# Minibinder mutants against anthranilate/aminodeoxychorismate synthase component II

The target was bacterial anthranilate/aminodeoxychorismate synthase component II, a glutamine amidotransferase subunit.

Target sequence: MILLLDNYDSFTFNLEQYIGKINANIRVVKNDQLTVSEIRKLDISHLVISPGPGNQYNTGITIDLLNEIKGKIPILGICLGHQTIGHYFGAKIIKSNKIMHGKTSQITHNKKSILFNDIPSKFIATRYHSLVIDRLYENNNINITSYSDDGEIMSIEHKYLPLYGVQYHPEAILTEYGEKLIENFLSIIV

Starting 64-residue binder: MRKRSDAEHERLFDLMIKVASKPDPDPEDVEALRRYVESLKAKGVDIGNYNRRLYEFLMEEAAQ

Structure prediction before any mutation:
């Protein structure tokens, strides 16, 4: 079962439907609806951490859940979820120079991530955010796997834990290869 | 082949982290990981595509 941890995103239904086209065995749980202990009793194969309003300090049980399950199942954070994963691994979350409100950017990936299998090295993605991982962020255990054409970090992954983040919105209609990215994530078996 | 149990996963994960978390892992930790993976393989246990890829990467890194 795929768990979608909902950070009260305005578009959670769209994200649920988008993932559900690929695998209908998906459950949405708000970030304050269940305890970590209750979630552990669910037979989850993948965790997706949604977009949402606010910042990395207001994600309900997300950090506690990461502490409990990192390395045990694949985890994908989208937008706020991506920022929360970055923060968890010591990234500074800063205001972006451009507030992105439904605008697209060209994304360049470095061909080193399984998430980008069969995705061209350059593609268009929709961005909805005012916060980003600091572009100067470095961590020996975190790979930065893509950048926008304006130089912002657009995706990260852990070197040896199945943890992934994308700043852009793969579920948005103008994002290219969003379904392929989700397929690649769901293909990961831990 | 059968899916690994939770106990087998936790043991495998612990062994892999000992190797993966260090740029120069102890040879005995590398050997312990290799032996455990081989024992799971001998039992017909499927460790999944992620763990298989990580194991292969770690063994290649250790051989350099």

The site centered on the target's Y160–P162 loop and its C-terminal residues S187–V190, which offered hydrophobic side chains and exposed backbone to the binder's first and third helices. All structures and changes in binding described here were computed, not measured.

## R to Y at position 4, S to M at position 21

The binder's loop residue R4 hydrogen-bonded to the target's V190 backbone, while S21 in helix 1 grazed target Y160. In this mutant, interaction was predicted to be strongly disfavored. No reliable pose emerged to separate the two effects.

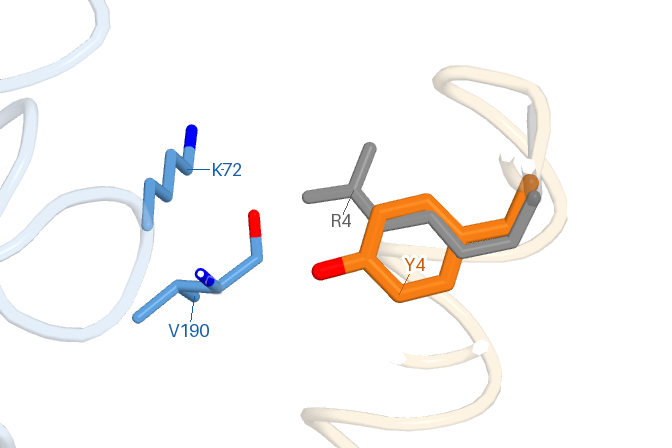
R to Y at position 4 near target K72 and V190, with the old side chain gray, the new one orange and target residues blue. Dashes in these pictures mark polar contacts in a single prediction; the description keeps to bonds found in a majority of the models.

## R to Y at position 4, A to M at position 20

The same R4 mutation accompanied one at A20, which lay against target Y160. Predicted binding deteriorated. The pose was uncertain, but losing arginine's hydrogen bond or crowding Y160 could have contributed.

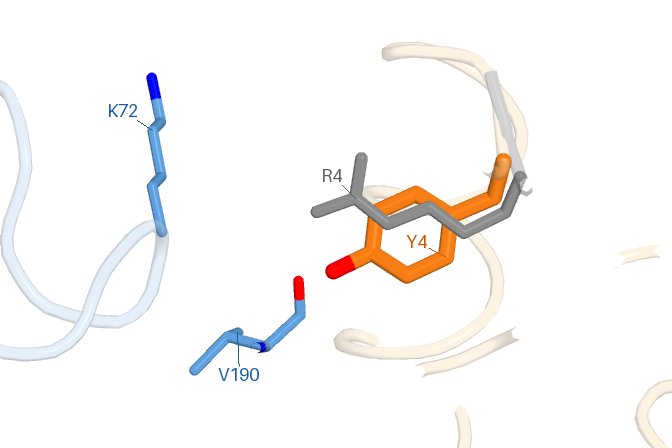
R to Y at position 4 near target K72 and V190.

## I to E at position 17, Y to H at position 50

I17 in helix 1 rested on target Y160. Y50 in helix 3 bonded to the target backbone at Y160, L161 and I189 and touched L161, P162, I188 and V190. The mutant was predicted to grip better and became the working design.

E17 added a hydrogen bond to Y160, while the smaller H50 kept the Y160 and I189 bonds with less packing. Binder N49 also reached target I188. Polar groups may have suited this partly exposed surface, though neither mutation was tested alone.

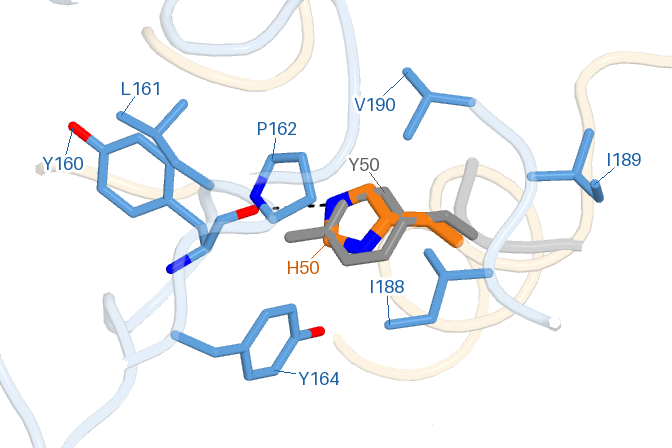
Y to H at position 50 among target Y160–P162, Y164 and I188–V190.

## R to F at position 4, N to L at position 49

R4 held the target's V190 backbone, and N49 in helix 3 held that of S187 and I189. With both replaced, predicted affinity fell sharply. The binder could not be placed reliably, perhaps because neither new side chain could hydrogen-bond.

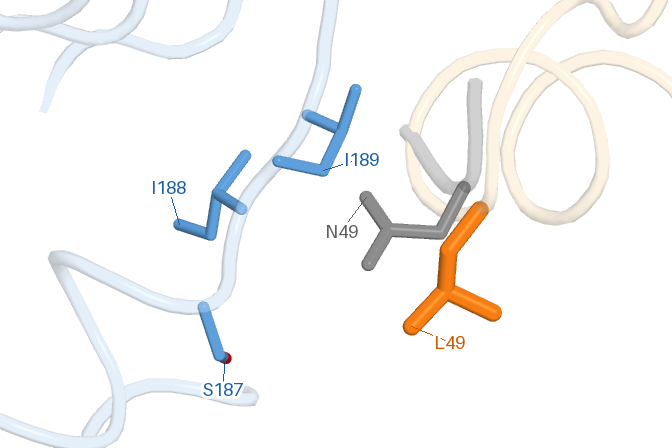
N to L at position 49, overlaid on the earlier design's pose beside target S187–I189.

## F to R at position 57

F57 in helix 3 had no consistent target contact. The mutation's computed effect on binding was favorable, and it joined the working design. R57 hydrogen-bonded to the target's K159 backbone, suggesting that a long, flexible donor reached a carbonyl that phenylalanine could not use.

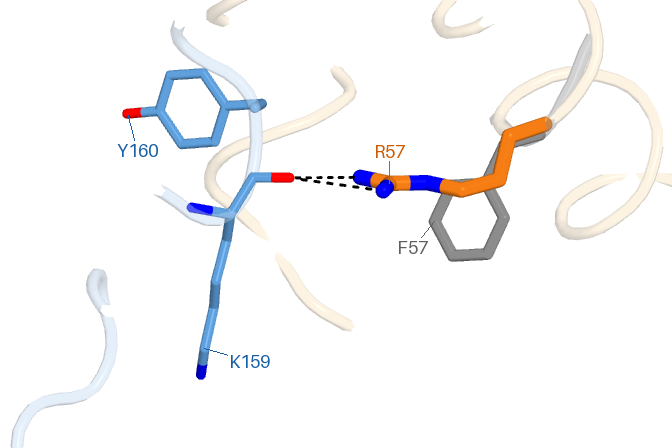
F to R at position 57 near target K159 and Y160.

## R to F at position 53

R53 in helix 3 only brushed target I114. The mutant likely tied with the working design on predicted binding and was not kept. F53 covered target K112–I114, but binder N49 and H50 lost packing on the target's tail, and R57 switched from target K159 to K112. Gains and losses may have canceled.

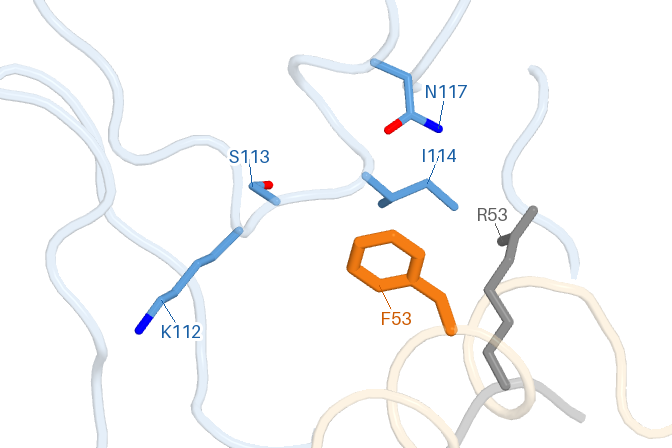
R to F at position 53 near target K112–I114 and N117.

## R to V at position 4, G to V at position 48

R4 bonded to target V190, and the binder's loop residue G48 skimmed target I189. The modelled interaction was strongly disfavored. V48 met I189 and V190, but V4 made no lasting contact and binder N49 lost its backbone-to-backbone bond with I189. The added packing apparently could not replace those hydrogen bonds.

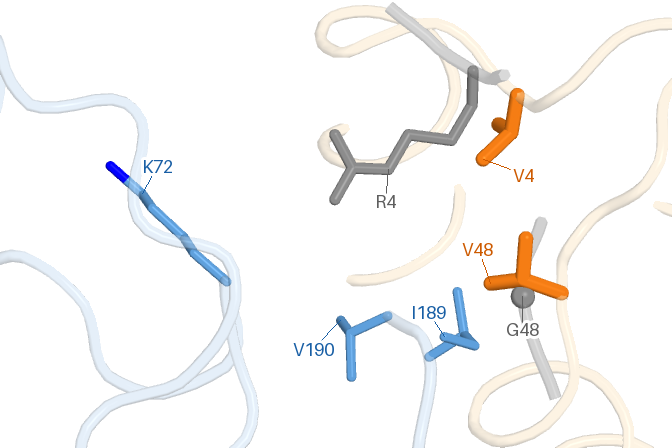
G to V at position 48 and R to V at position 4 near target K72, I189 and V190.

## E to T at position 17, R to L at position 57

E17 lay against target Y160, and R57 bonded to the target's K159 backbone. Computed binding deteriorated. T17 scarcely reached Y160 and L57 found no stable partner, losses that probably outweighed a new salt bridge between binder E10 and target K72.

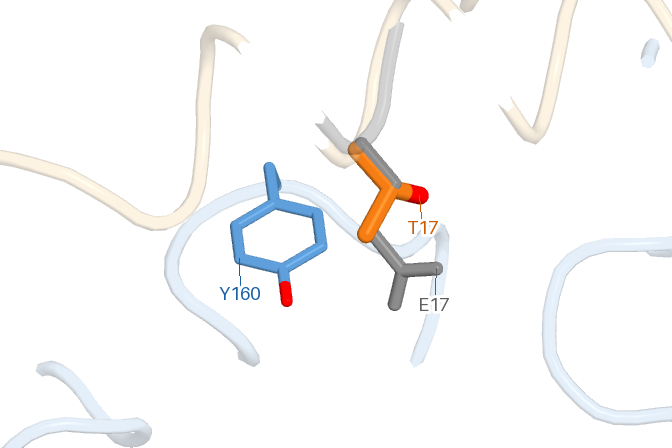
E to T at position 17 beside target Y160.

## F to Y at position 13, N to L at position 49

F13 in helix 1 sat against target G71 and L161, while N49 bonded to target S187 and I189. The mutant was predicted to grip far worse. Without a dependable pose the cause stayed unclear, although leucine at 49 had now appeared in two large declines.

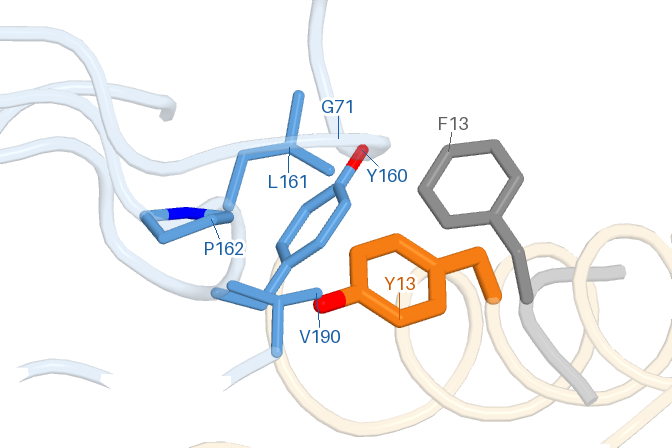
F to Y at position 13 near target G71, Y160–P162 and V190.

## R to I at position 57

R57 donated a hydrogen bond to the target's K159 backbone. With isoleucine introduced, predicted affinity fell. I57 made no persistent contact, and a new bond from binder A20 to K159 apparently did not compensate. This single mutation supported the value of arginine's polar reach.

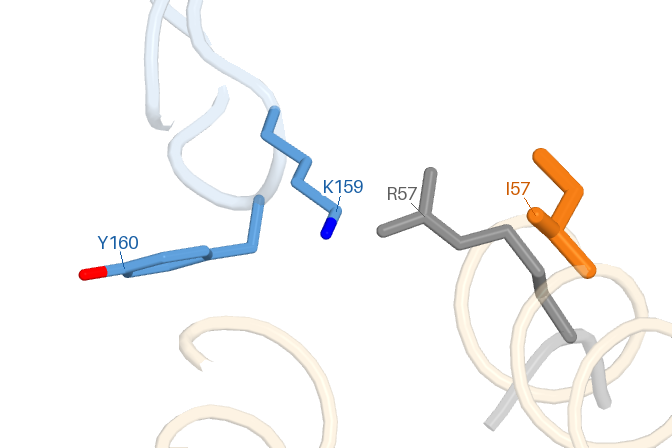
R to I at position 57 near target K159 and Y160.

## D to E at position 6, N to E at position 49

D6 in helix 1 had no regular target partner, whereas N49 bonded to target S187 and I189. The predicted effect on binding was severely detrimental. E6 merely grazed target K72, and E49 hardly reached I189. A plausible cause was that a carboxylate, unlike an amide, cannot donate hydrogen bonds to backbone carbonyls.

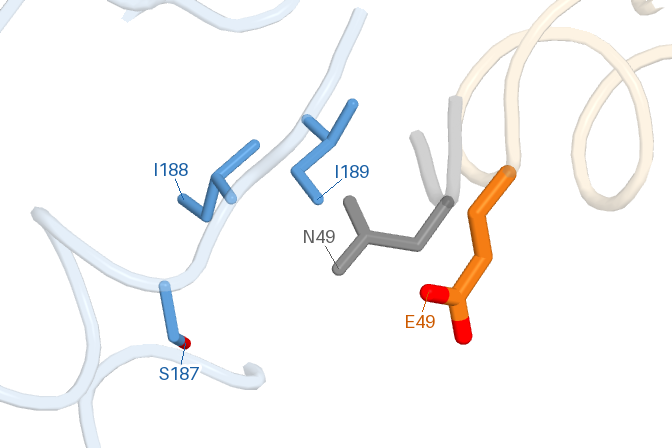
N to E at position 49 beside target S187–I189.

## R to F at position 53, L to V at position 54

R53 lightly touched target I114, and its neighbor L54 rested on target Y160. The pair likely won on predicted binding and entered the working design.

F53 covered target K112–I114 while V54 retained Y160. Binder F13, M16 and H50 gained packing on target P162, Y160 and L161 respectively, though A20, N49 and H50 gave up other contacts. Since F53 alone had tied, the smaller valine probably helped the helices settle, by itself or together with F53.

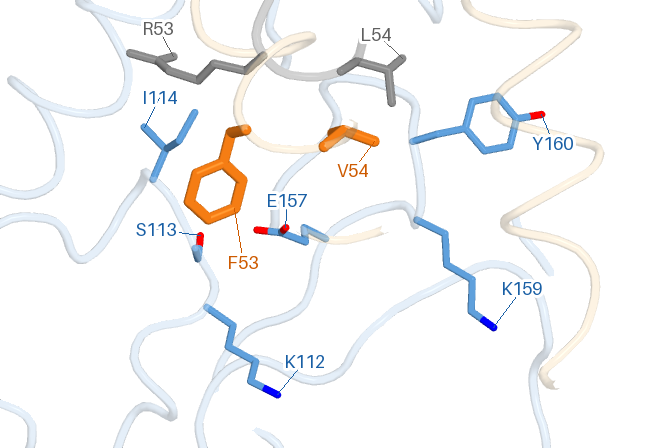
R to F at position 53 and L to V at position 54 near target K112–I114, E157, K159 and Y160.

## N to Y at position 49

N49 bonded to target S187 and I189 and touched I188. Interaction was predicted to be essentially unaffected, so asparagine stayed. Y49 instead leaned on target I114 and hydrogen-bonded to N117, apparently making up for the lost bonds to the tail.

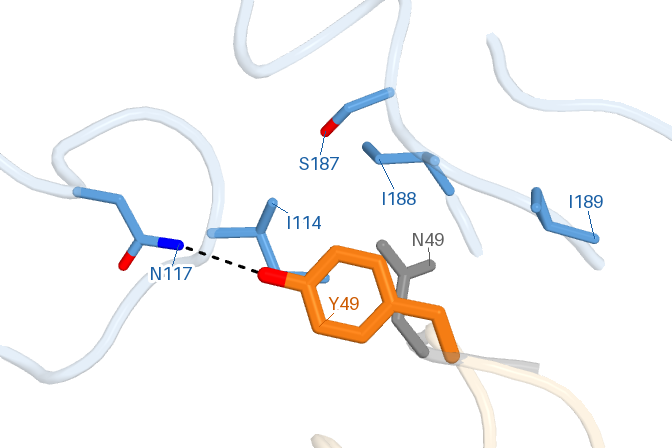
N to Y at position 49 near target I114, N117 and S187–I189.

## K to F at position 3, N to Y at position 49

The binder's loop residue K3 brushed target V190, and N49 held the target's tail. Modelled binding deteriorated. Y49 again reached I114 and N117, but F3 found no steady partner, and binder R4 and H9 lost their bonds to target V190 and G71. As Y49 alone was neutral, F3 may have unsettled the binder's N-terminal region, at least in this combination.

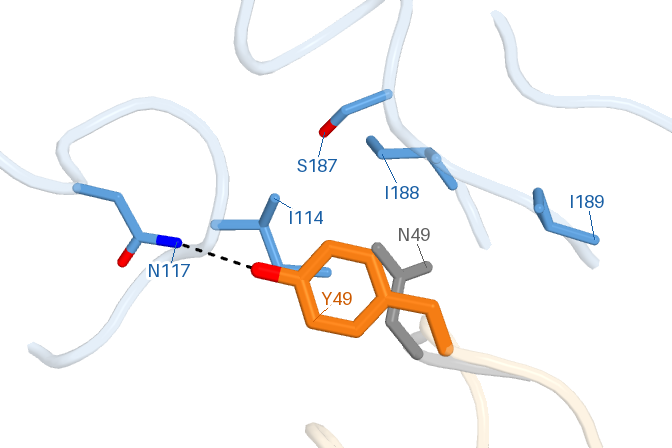
N to Y at position 49 beside target I114, N117 and S187–I189.

## F to W at position 13, R to P at position 57

F13 nestled against target G71 and Y160–P162. R57 bonded to target K159 and by now formed a salt bridge with E157. The mutant was predicted to grip far worse. No trustworthy pose resulted; tryptophan may have been too bulky, and proline may have distorted helix 3 while removing arginine's contacts.

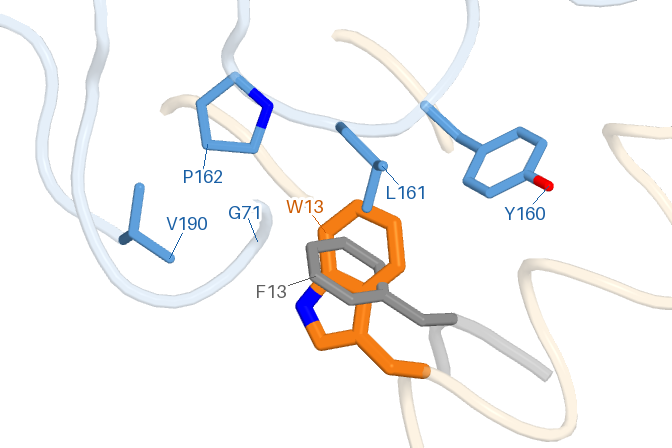
F to W at position 13 near target G71, Y160–P162 and V190.

## K to T at position 3

K3 had only a glancing contact with target V190. With threonine introduced, predicted affinity held steady, and the working design was unchanged. T3 made no consistent contact, suggesting that lysine had contributed little.

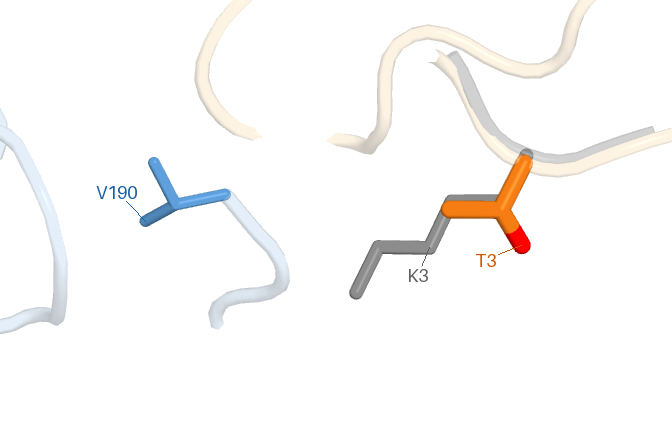
K to T at position 3 near target V190.

## N to W at position 49, H to F at position 50

N49 bonded to target S187 and I189, while H50 bonded to target Y164 and the Y160 and I189 backbone. The computed effect on binding was detrimental. Both new rings touched I114 and I188, and F50 also covered Y160–P162 and V190, but only the backbone bond from position 50 to I189 survived. Broader hydrophobic contact seemed a poor substitute for side-chain hydrogen bonds.

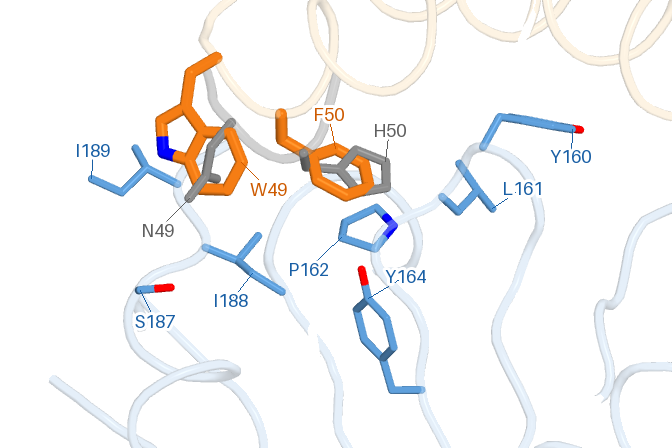
H to F at position 50 and N to W at position 49 among target Y160–P162, Y164 and S187–I189.

## The final design and the target's preferences

The best design carried I to E at position 17, Y to H at position 50, R to F at position 53, L to V at position 54 and F to R at position 57. Its predicted binding was far better than the start's, with a confidently modelled interface.

Final sequence: MRKRSDAEHERLFDLMEKVASKPDPDPEDVEALRRYVESLKAKGVDIGNHNRFVYERLMEEAAQ

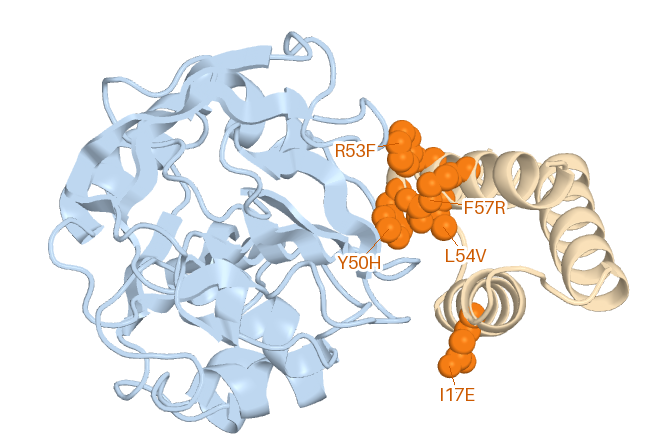
The final complex, with the target pale blue, the binder pale orange and side chains differing from the start as orange spheres.

The predictions favored a binder that surrounded the target's Y160 loop and hydrogen-bonded to nearby backbone. Packing came from the binder's aromatic F13, the long side chains of M16 and E17, and a compact V54 paired with F53 on target K112–I114. Hydrogen-bond donors suited the other key binder positions: R4 for target V190, H9 for G71, N49 for S187 and I189, H50 for Y160 and Y164, and R57 for K159, its charge also matching E157.

The predictions argued most directly against hydrophobic residues at binder position 57. Position 49 tolerated tyrosine, which found other partners. Leucine, glutamate or tryptophan there, and replacements of R4 or F13, appeared only in poorer double mutants, so they looked best avoided even though their individual costs remained unresolved.